# Side-chain edits in a minibinder against the repressor RcnR

The starting design is a helical minibinder of 91 residues, set against a mostly helical surface of its target, the transcriptional repressor RcnR.

Target sequence: MLCFTRQKKKDAEMSHTVRHKKMLLTRLKKIQGQSTALEKMLSNDEHECAEVLQQLAAIRGAVNGMMLQVIEGHLTDHVVKEPEEDQREADLGVVLQVIKSYLK

Starting binder: SEDERDVEGVAARMRQLRPLDLVKVVEPIADVDSRDAAPGQRSIRAMLLQRSIEVTIETLERMKEEGIDDPEALRELRRALREARRALAAM

Modelled complex:
């Protein structure tokens, strides 16, 4: 929601928003593939604990990367490009909450 | 690394922020308590702190080169820089 809300009046900026959405969806598809691989590993009953932990660590890393992309996109679309100070401050508040939650 | 590339993307956007908006991003990064964070997240925080320090220094240098005399922004950027350096040294 935070990354994708904006008015169609900003047609020139729509292409940047669409590209950001595509990048996020591409990363989500990677995470889905990793999750499917983990499910298959667990279903086979021949997995080792270390293999499961390695796959979970990979999924966690992919989620972390996606969160950084969300932060970057929000800064780009709602702070760097926002000319109105009160709106910038509000939008910065949103990214600050994400940063605090993510780095905790 | 992929984490480093993603952190660099955030840093690139931080370079485009107005000085007082940059302070509002750097301060929370420096203030986050990461004692309970996973080792990978502590590594990411360290990278974000390092890049925040670099961007803050670059912003201060750019203000000097452009002759921008904004005492509040200069004071706040220097404070944020000190806090970020202290946080990184403590990790």
């Amino acid at each position: 929601m935070l990354c994708f809300t904006r008015q169609k009046k900003k047609d020139a900026e729509m292409s940047h928003t669409v590209r950001h959405k595509k990048m996020l969806l591409t990363r989500l598809k990677k995470i889905q593939g990793q999750s499917t691989a983990l499910e298959k590993m667990l279903s086979n009953d021949e997995h080792e604990c270390a293999e499961v932990l390695q796959q979970l660590a990979a999924i966690r890393g992919a989620v972390n990367g996606m969160m950084l992309q969300v932060i970057e996109g929000h800064l780009t679309d709602h702070v760097v490009k926002e000319p109105e100070e009160d709106q910038r401050e509000a939008d910065l508040g949103v990214v600050l909450q994400v940063i605090k939650s993510y780095l905790k | 690394s992929e984490d480093e590339r993603d952190v660099e993307g955030v840093a690139a956007r931080m370079r485009q922020l107005r000085p007082l908006d940059l302070v509002k991003v750097v301060e929370p990064i420096a203030d986050v308590d990461s004692r309970d964070a996973a080792p990978g997240q502590r590594s990411i925080r360290a990278m974000l702190l390092q890049r925040s320090i670099e961007v803050t220094i670059e912003t201060l240098e750019r203000m000097k080169e452009e002759g921008i005399d904004d005492p509040e922004a200069l004071r706040e950027l220097r404070r944020a820089l000190r806090e970020a350096r202290r946080a990184l040294a403590a990790m």

On binder helix 1, Glu2 and Asp6 pair with target Arg27, while Val10 and Arg13 lie along the target helix running through Leu68, Glu72 and Leu75. Binder helix 2 follows the target from Arg88 to Leu103, and helix 3 meets target Asn64, Tyr102 and Leu103.

None of these binders has been made or assayed, so all structures and outcomes are computed predictions. Each step edits the reference, meaning the best design so far, and is compared with it.

## 1. L17A/R18K

Problem: What follows when L17A/R18K changes neighbouring residues in the loop after binder helix 1?

Solution: Predicted affinity is lower, and the starting design remains the reference. Binder Leu17 originally rests on target Val79, and Arg18 lies against target Arg88 despite their like charges. The variant cannot be placed reliably on the target. Lost hydrophobic contact is a plausible cause, but the two edits cannot be judged separately.

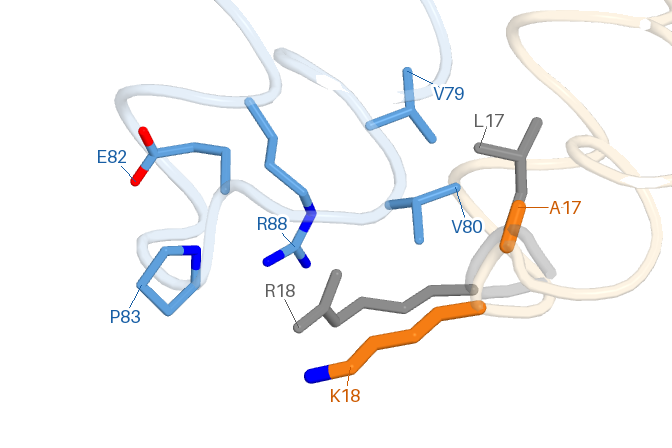
L17A/R18K is shown with old side chains in gray, new ones in orange, and target Val79, Val80 and Arg88 among the residues in blue. Each close-up shows one of several predicted models, with close polar atoms joined by dashes; the text follows the consensus of the predictions, so the two can differ.

## 2. Q16K

Problem: Q16K puts a positive charge at the end of binder helix 1. How does the design fare?

Solution: It is a poorer predicted binder, so the edit is dropped. Binder Gln16 sits against target Val80, whereas the lysine variant has no dependable pose. A charge may be unwelcome beside that nonpolar side chain.

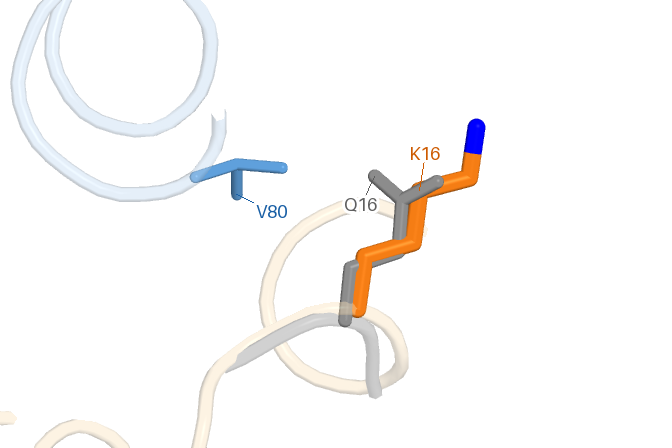
Q16K is shown beside target Val80.

## 3. A38G

Problem: Does it matter if A38G removes a methyl group from a binder loop?

Solution: Predicted affinity is about the same, and Ala38 stays. Either residue only grazes target Arg60, which suggests that the methyl contributes little. Elsewhere, binder Val32 gains contact with target Lys104, while binder Val10 loses target Ile71 and Glu72.

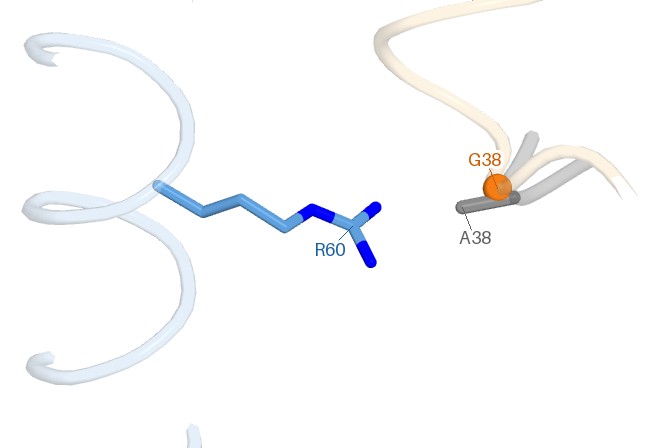
A38G appears with target Arg60.

## 4. G40D

Problem: G40D adds an acidic side chain to binder helix 3. What is the effect?

Solution: The modelled interface improves, and this variant becomes the reference. Gly40 has no consistent partner, but Asp40 lies against target Arg60, forms a salt bridge with it and hydrogen-bonds to target Asn64. The gain probably comes from placing a short carboxylate where both a positive charge and an amide donor are within reach.

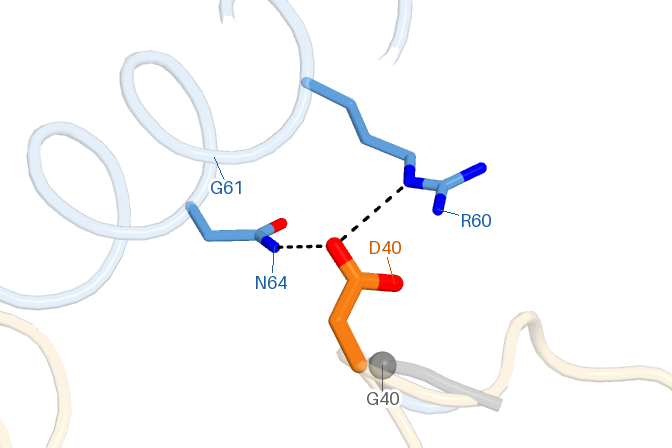
G40D is drawn with target Arg60, Gly61 and Asn64.

## 5. D6E

Problem: What happens when D6E lengthens an acidic side chain on binder helix 1?

Solution: The edit is predicted to destabilize the complex and is not kept. Like Asp6, Glu6 forms a salt bridge with target Arg27 and touches Leu68, and it adds packing and a hydrogen bond with target Gln69. These contacts do not explain the loss, although a more flexible side chain may cost more to hold in place.

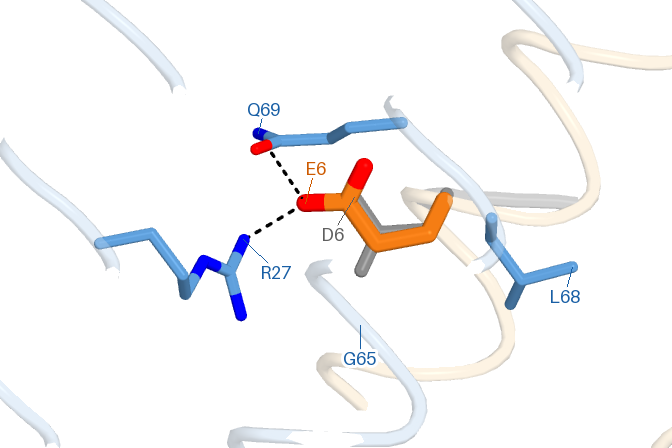
D6E is shown among target Arg27, Gly65, Leu68 and Gln69.

## 6. P28T

Problem: P28T replaces a proline within binder helix 2. How does the variant compare?

Solution: Predicted affinity is higher, and Thr28 is carried forward. Threonine keeps the proline's contacts with target Leu96 and Lys100 and also reaches Ile99. Fuller coverage of this hydrophobic patch may account for the gain, and restoring a backbone NH could also help the helix.

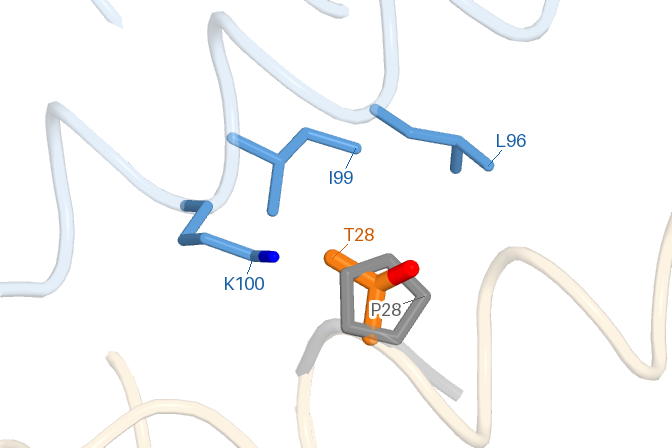
P28T appears with target Leu96, Ile99 and Lys100.

## 7. K24M

Problem: What comes of K24M, which exchanges a charged residue on binder helix 2 for a nonpolar one?

Solution: The variant is a comparable predicted binder, so the reference keeps Lys24. Lysine leans on target Leu92, and methionine extends that contact to Leu96. Although methionine suits these leucines chemically, the extra contact brings no clear benefit here.

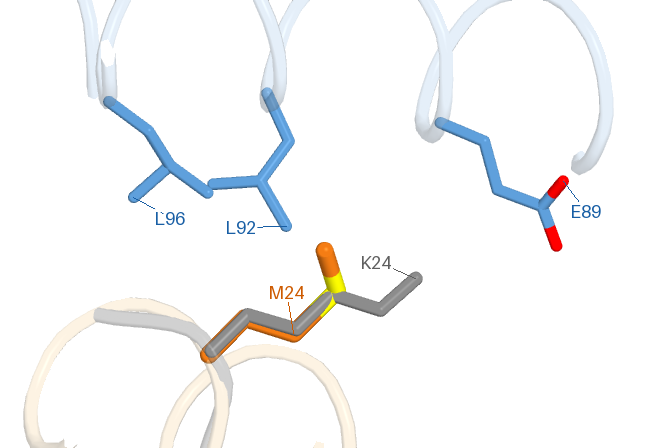
K24M is drawn with target Glu89, Leu92 and Leu96.

## 8. D3I

Problem: D3I places a branched hydrocarbon near the start of binder helix 1. How does the complex respond?

Solution: The edit is predicted to stabilize the complex and joins the reference. Asp3 only skims target Gly61, Asn64 and Leu68, whereas Ile3 settles against Asn64 and Leu68. Isoleucine probably covers the nonpolar leucine in a way that a carboxylate, which prefers water, cannot.

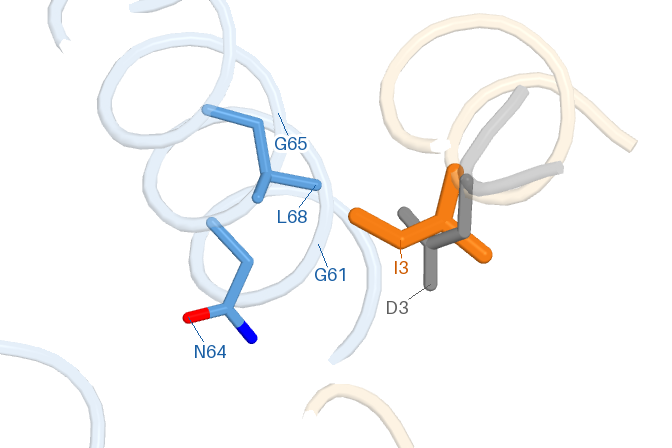
D3I is shown with target Gly61, Asn64, Gly65 and Leu68.

## 9. I44L

Problem: I44L moves a side-chain branch on binder helix 3. What is the result?

Solution: Predicted affinity hardly changes, and Ile44 is retained. Both isomers touch target Leu68 and Tyr102, with leucine trading target Asn64 for Leu103. This hydrophobic site seems to accept either shape.

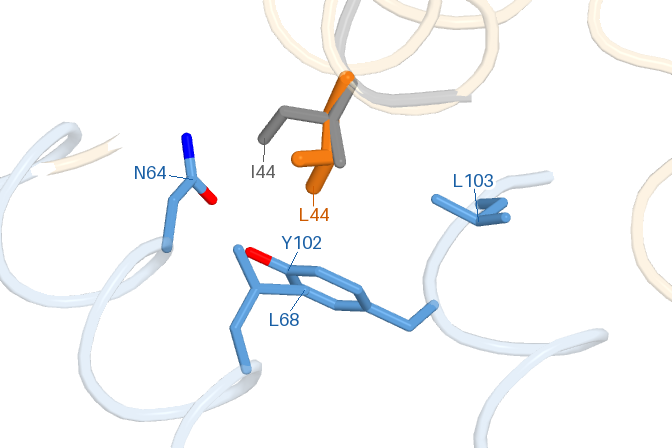
I44L appears among target Asn64, Leu68, Tyr102 and Leu103.

## 10. Q41Y/R45L

Problem: How does the design fare when Q41Y/R45L makes binder helix 3 more hydrophobic?

Solution: The modelled interface deteriorates sharply, and neither edit is kept. Tyr41 still touches target Asn64 but lacks the hydrogen bond that Gln41 makes to it. Arg45 lies along target Leu103, while Leu45 finds no lasting partner. Binder Ile29, Val32 and Ile44 also lose target Leu103, Lys100 and Tyr102, respectively. This suggests a general loosening around the target's C-terminal end, which cannot be assigned to either edit alone.

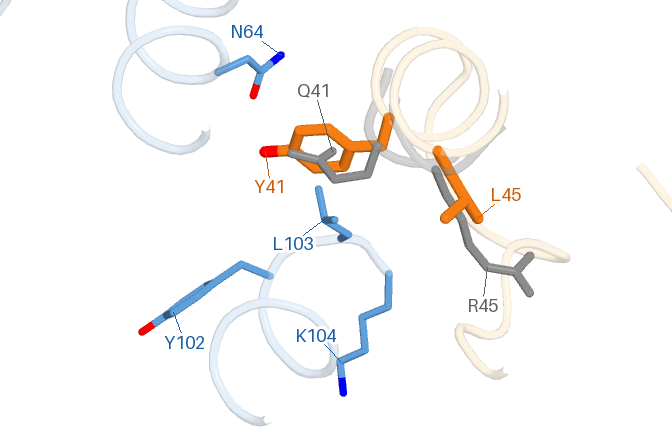
Q41Y/R45L is drawn with target Asn64, Tyr102, Leu103 and Lys104.

## 11. R18Y/Q41Y

Problem: R18Y/Q41Y puts tyrosines in the loop after binder helix 1 and in helix 3. What follows?

Solution: The variant is a far poorer predicted binder, and the reference stands. In the reference, Arg18 contacts target Arg88 and Gln41 hydrogen-bonds to target Asn64. The variant's placement is too uncertain to reveal new contacts. Sharing Q41Y with step 10 casts suspicion on that edit, but neither step isolates it.

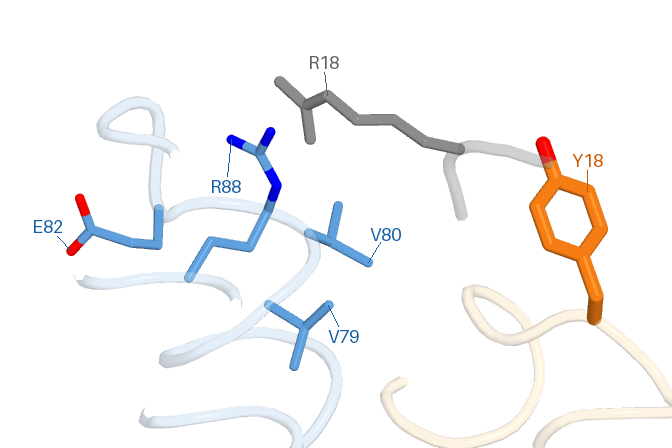
R18Y, with the variant laid onto the earlier design's pose, is shown with target Val79, Val80, Glu82 and Arg88.

## 12. G9T

Problem: What does G9T do by adding a side chain midway along binder helix 1?

Solution: The modelled interface is about as good as before, so Gly9 stays. Threonine turns a glancing approach to target Glu72 into a packing contact. Merely touching a flexible, charged side chain appears to be worth little.

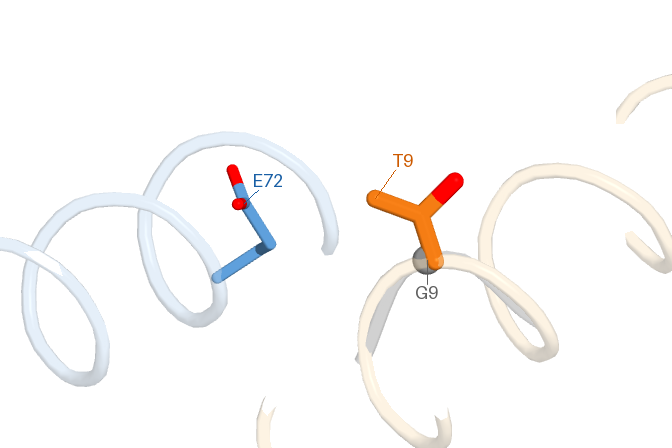
G9T appears beside target Glu72.

## 13. R13A/K24M

Problem: R13A/K24M removes positive charges from binder helices 1 and 2. How does it compare with the reference?

Solution: It is a better predicted binder, and both edits are carried forward. Ala13 keeps contact with target Leu75 but gives up the arginine's contact with Thr76 and its salt bridge to Glu72. Met24 adds target Leu96 to Leu92, and binder Leu17 gains target Val80.

Since K24M alone makes little difference in step 7, the gain probably depends on R13A, alone or in combination. A small residue may let the helix and adjoining loop seat more comfortably, outweighing the salt bridge.

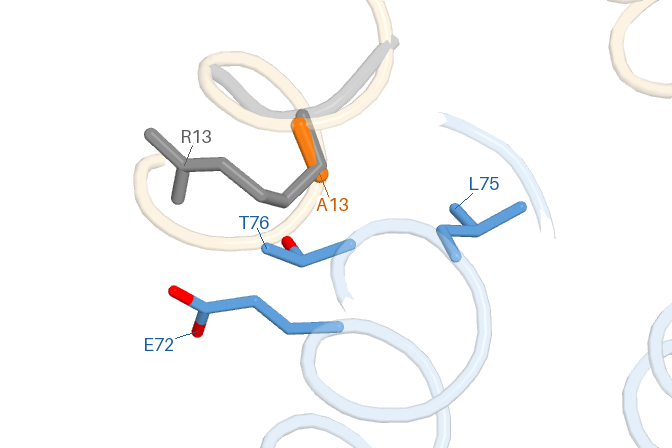
R13A is drawn with target Glu72, Leu75 and Thr76.

## 14. A13L/A37G

Problem: A13L/A37G enlarges a residue on binder helix 1 and trims one in a loop. What is the outcome?

Solution: Predicted affinity is much lower, and both alanines remain. Ala13 rests on target Leu75, while Ala37 only brushes target Leu103 and Lys104. No trustworthy pose emerges for the variant. Branched leucine might crowd a site from which flexible arginine can bend away, but a glycine-loosened loop could also be responsible.

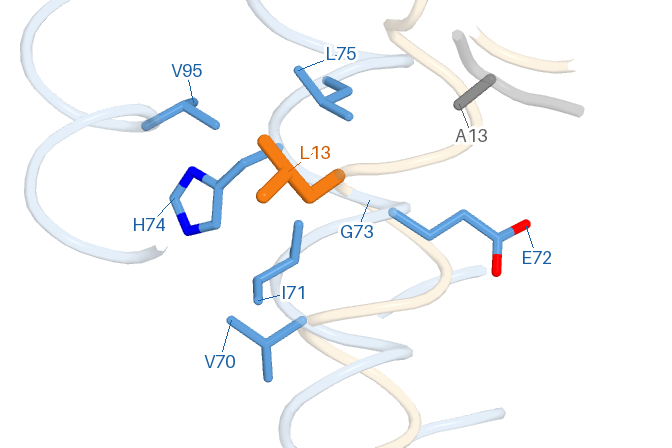
A13L, with the variant laid onto the earlier design's pose, is shown with target residues including Ile71, Glu72, Leu75 and Val95.

## 15. Q16L

Problem: What happens when Q16L makes the end of binder helix 1 nonpolar?

Solution: The predicted stability of the complex is essentially unchanged, and Gln16 stays. Leucine meets target Val80 as glutamine does, and binder Leu17 picks up target Leu75. Together with step 2, this suggests that the site tolerates neutral side chains more readily than a positive one.

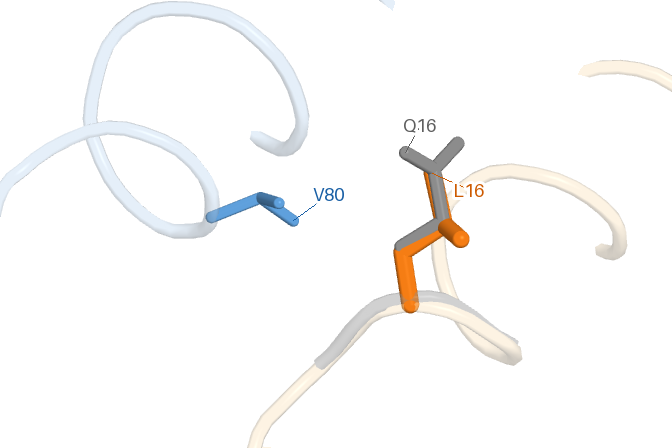
Q16L appears next to target Val80.

## 16. T28W

Problem: T28W brings a large aromatic ring to binder helix 2. How does the interface respond?

Solution: The modelled interface deteriorates, so Thr28 is retained. Tryptophan keeps target Leu96 and Lys100 but contacts Gln97 in place of Ile99. Proline and tryptophan both miss Ile99 and both fare worse than threonine, which supports the inference that reaching it matters more than bulk.

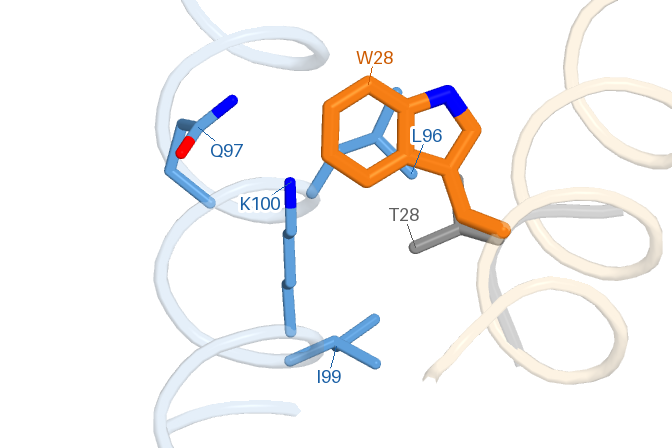
T28W is drawn with target Leu96, Gln97, Ile99 and Lys100.

## 17. V25L

Problem: What is the effect of V25L, which lengthens a hydrophobic residue on binder helix 2?

Solution: Predicted affinity stays roughly level, and the reference keeps Val25. Leucine preserves the contact with target Leu96 and adds Leu75. However, binder Glu2 loses its salt bridge to target Arg27 and binder Ile29 parts from target Leu103, so gains and losses may cancel.

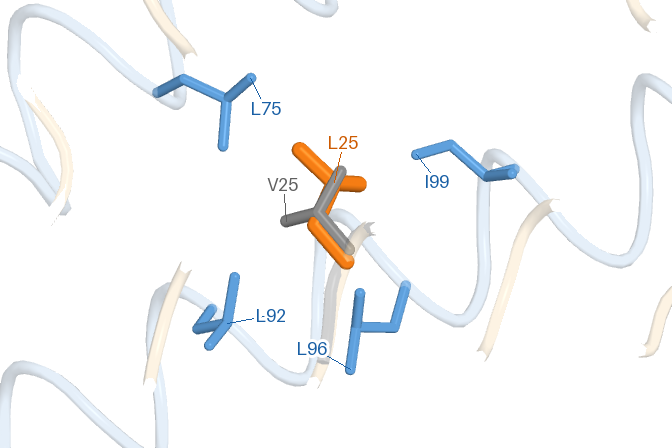
V25L is shown among target Leu75, Leu92, Leu96 and Ile99.

## 18. R18P

Problem: R18P puts a rigid, uncharged residue in the loop after binder helix 1. How does the variant fare?

Solution: The edit is predicted to destabilize the complex and is dropped. Proline removes the like charge near target Arg88 but scarcely reaches that residue, whereas Arg18 lies against it. The packing may outweigh the repulsion, or proline may distort the loop.

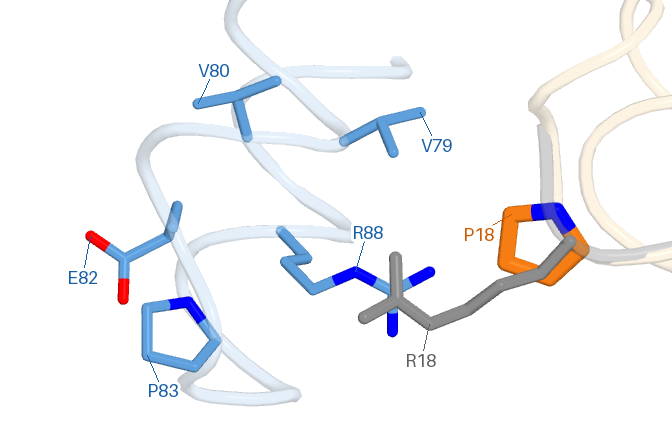
R18P appears with target Val79, Val80, Glu82, Pro83 and Arg88.

## What the target wants from a binder

The best design overall is the reference from step 13, carrying D3I/R13A/K24M/P28T/G40D. It is a far better predicted binder than the start, and its interface is modelled with confidence.

Final binder: SEIERDVEGVAAAMRQLRPLDLVMVVETIADVDSRDAAPDQRSIRAMLLQRSIEVTIETLERMKEEGIDDPEALRELRRALREARRALAAM

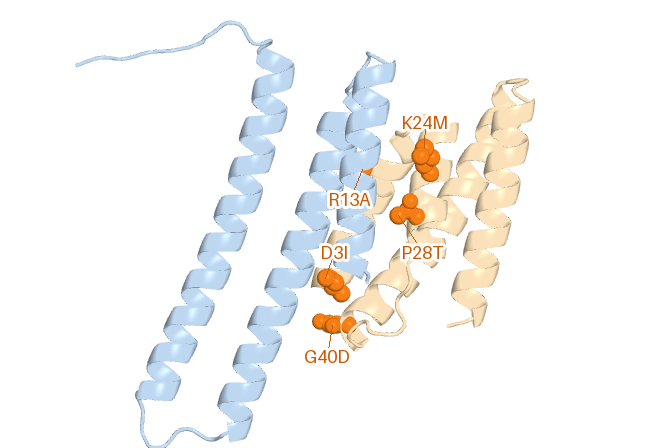
The whole final complex is shown with the target in pale blue, the binder in pale orange and the side chains that differ from the start as orange spheres.

The predictions favor modestly sized, largely nonpolar side chains along the target's hydrophobic surface. Binder Ile3, Val10 and Ile44 gather around target Leu68, with leucine also tolerated at 44. A small Ala13, in company with Met24, suits target Leu75, and binder Leu17 covers target Val79 and Val80. Binder Met24, Val25 and Thr28 span target Leu92, Leu96 and Ile99, while binder Ile29, Val32, Arg45 and Leu48 surround target Leu103.

Around that surface, the favored design sets acids against the target's basic residues: binder Glu2 and Asp6 at Arg27, Asp21 at Arg88, and Asp40 at Arg60. Binder Asp40 and Gln41 also hydrogen-bond to target Asn64.

The predictions disfavor glutamate at binder position 6, lysine at 16, proline at 18, and proline or tryptophan at 28. They also disfavor L17A/R18K and, strongly, Q41Y/R45L, R18Y/Q41Y and A13L/A37G, each judged only as a pair. An extra contact alone often leaves predicted affinity no higher, so a side chain's size and chemistry need to match the patch it faces.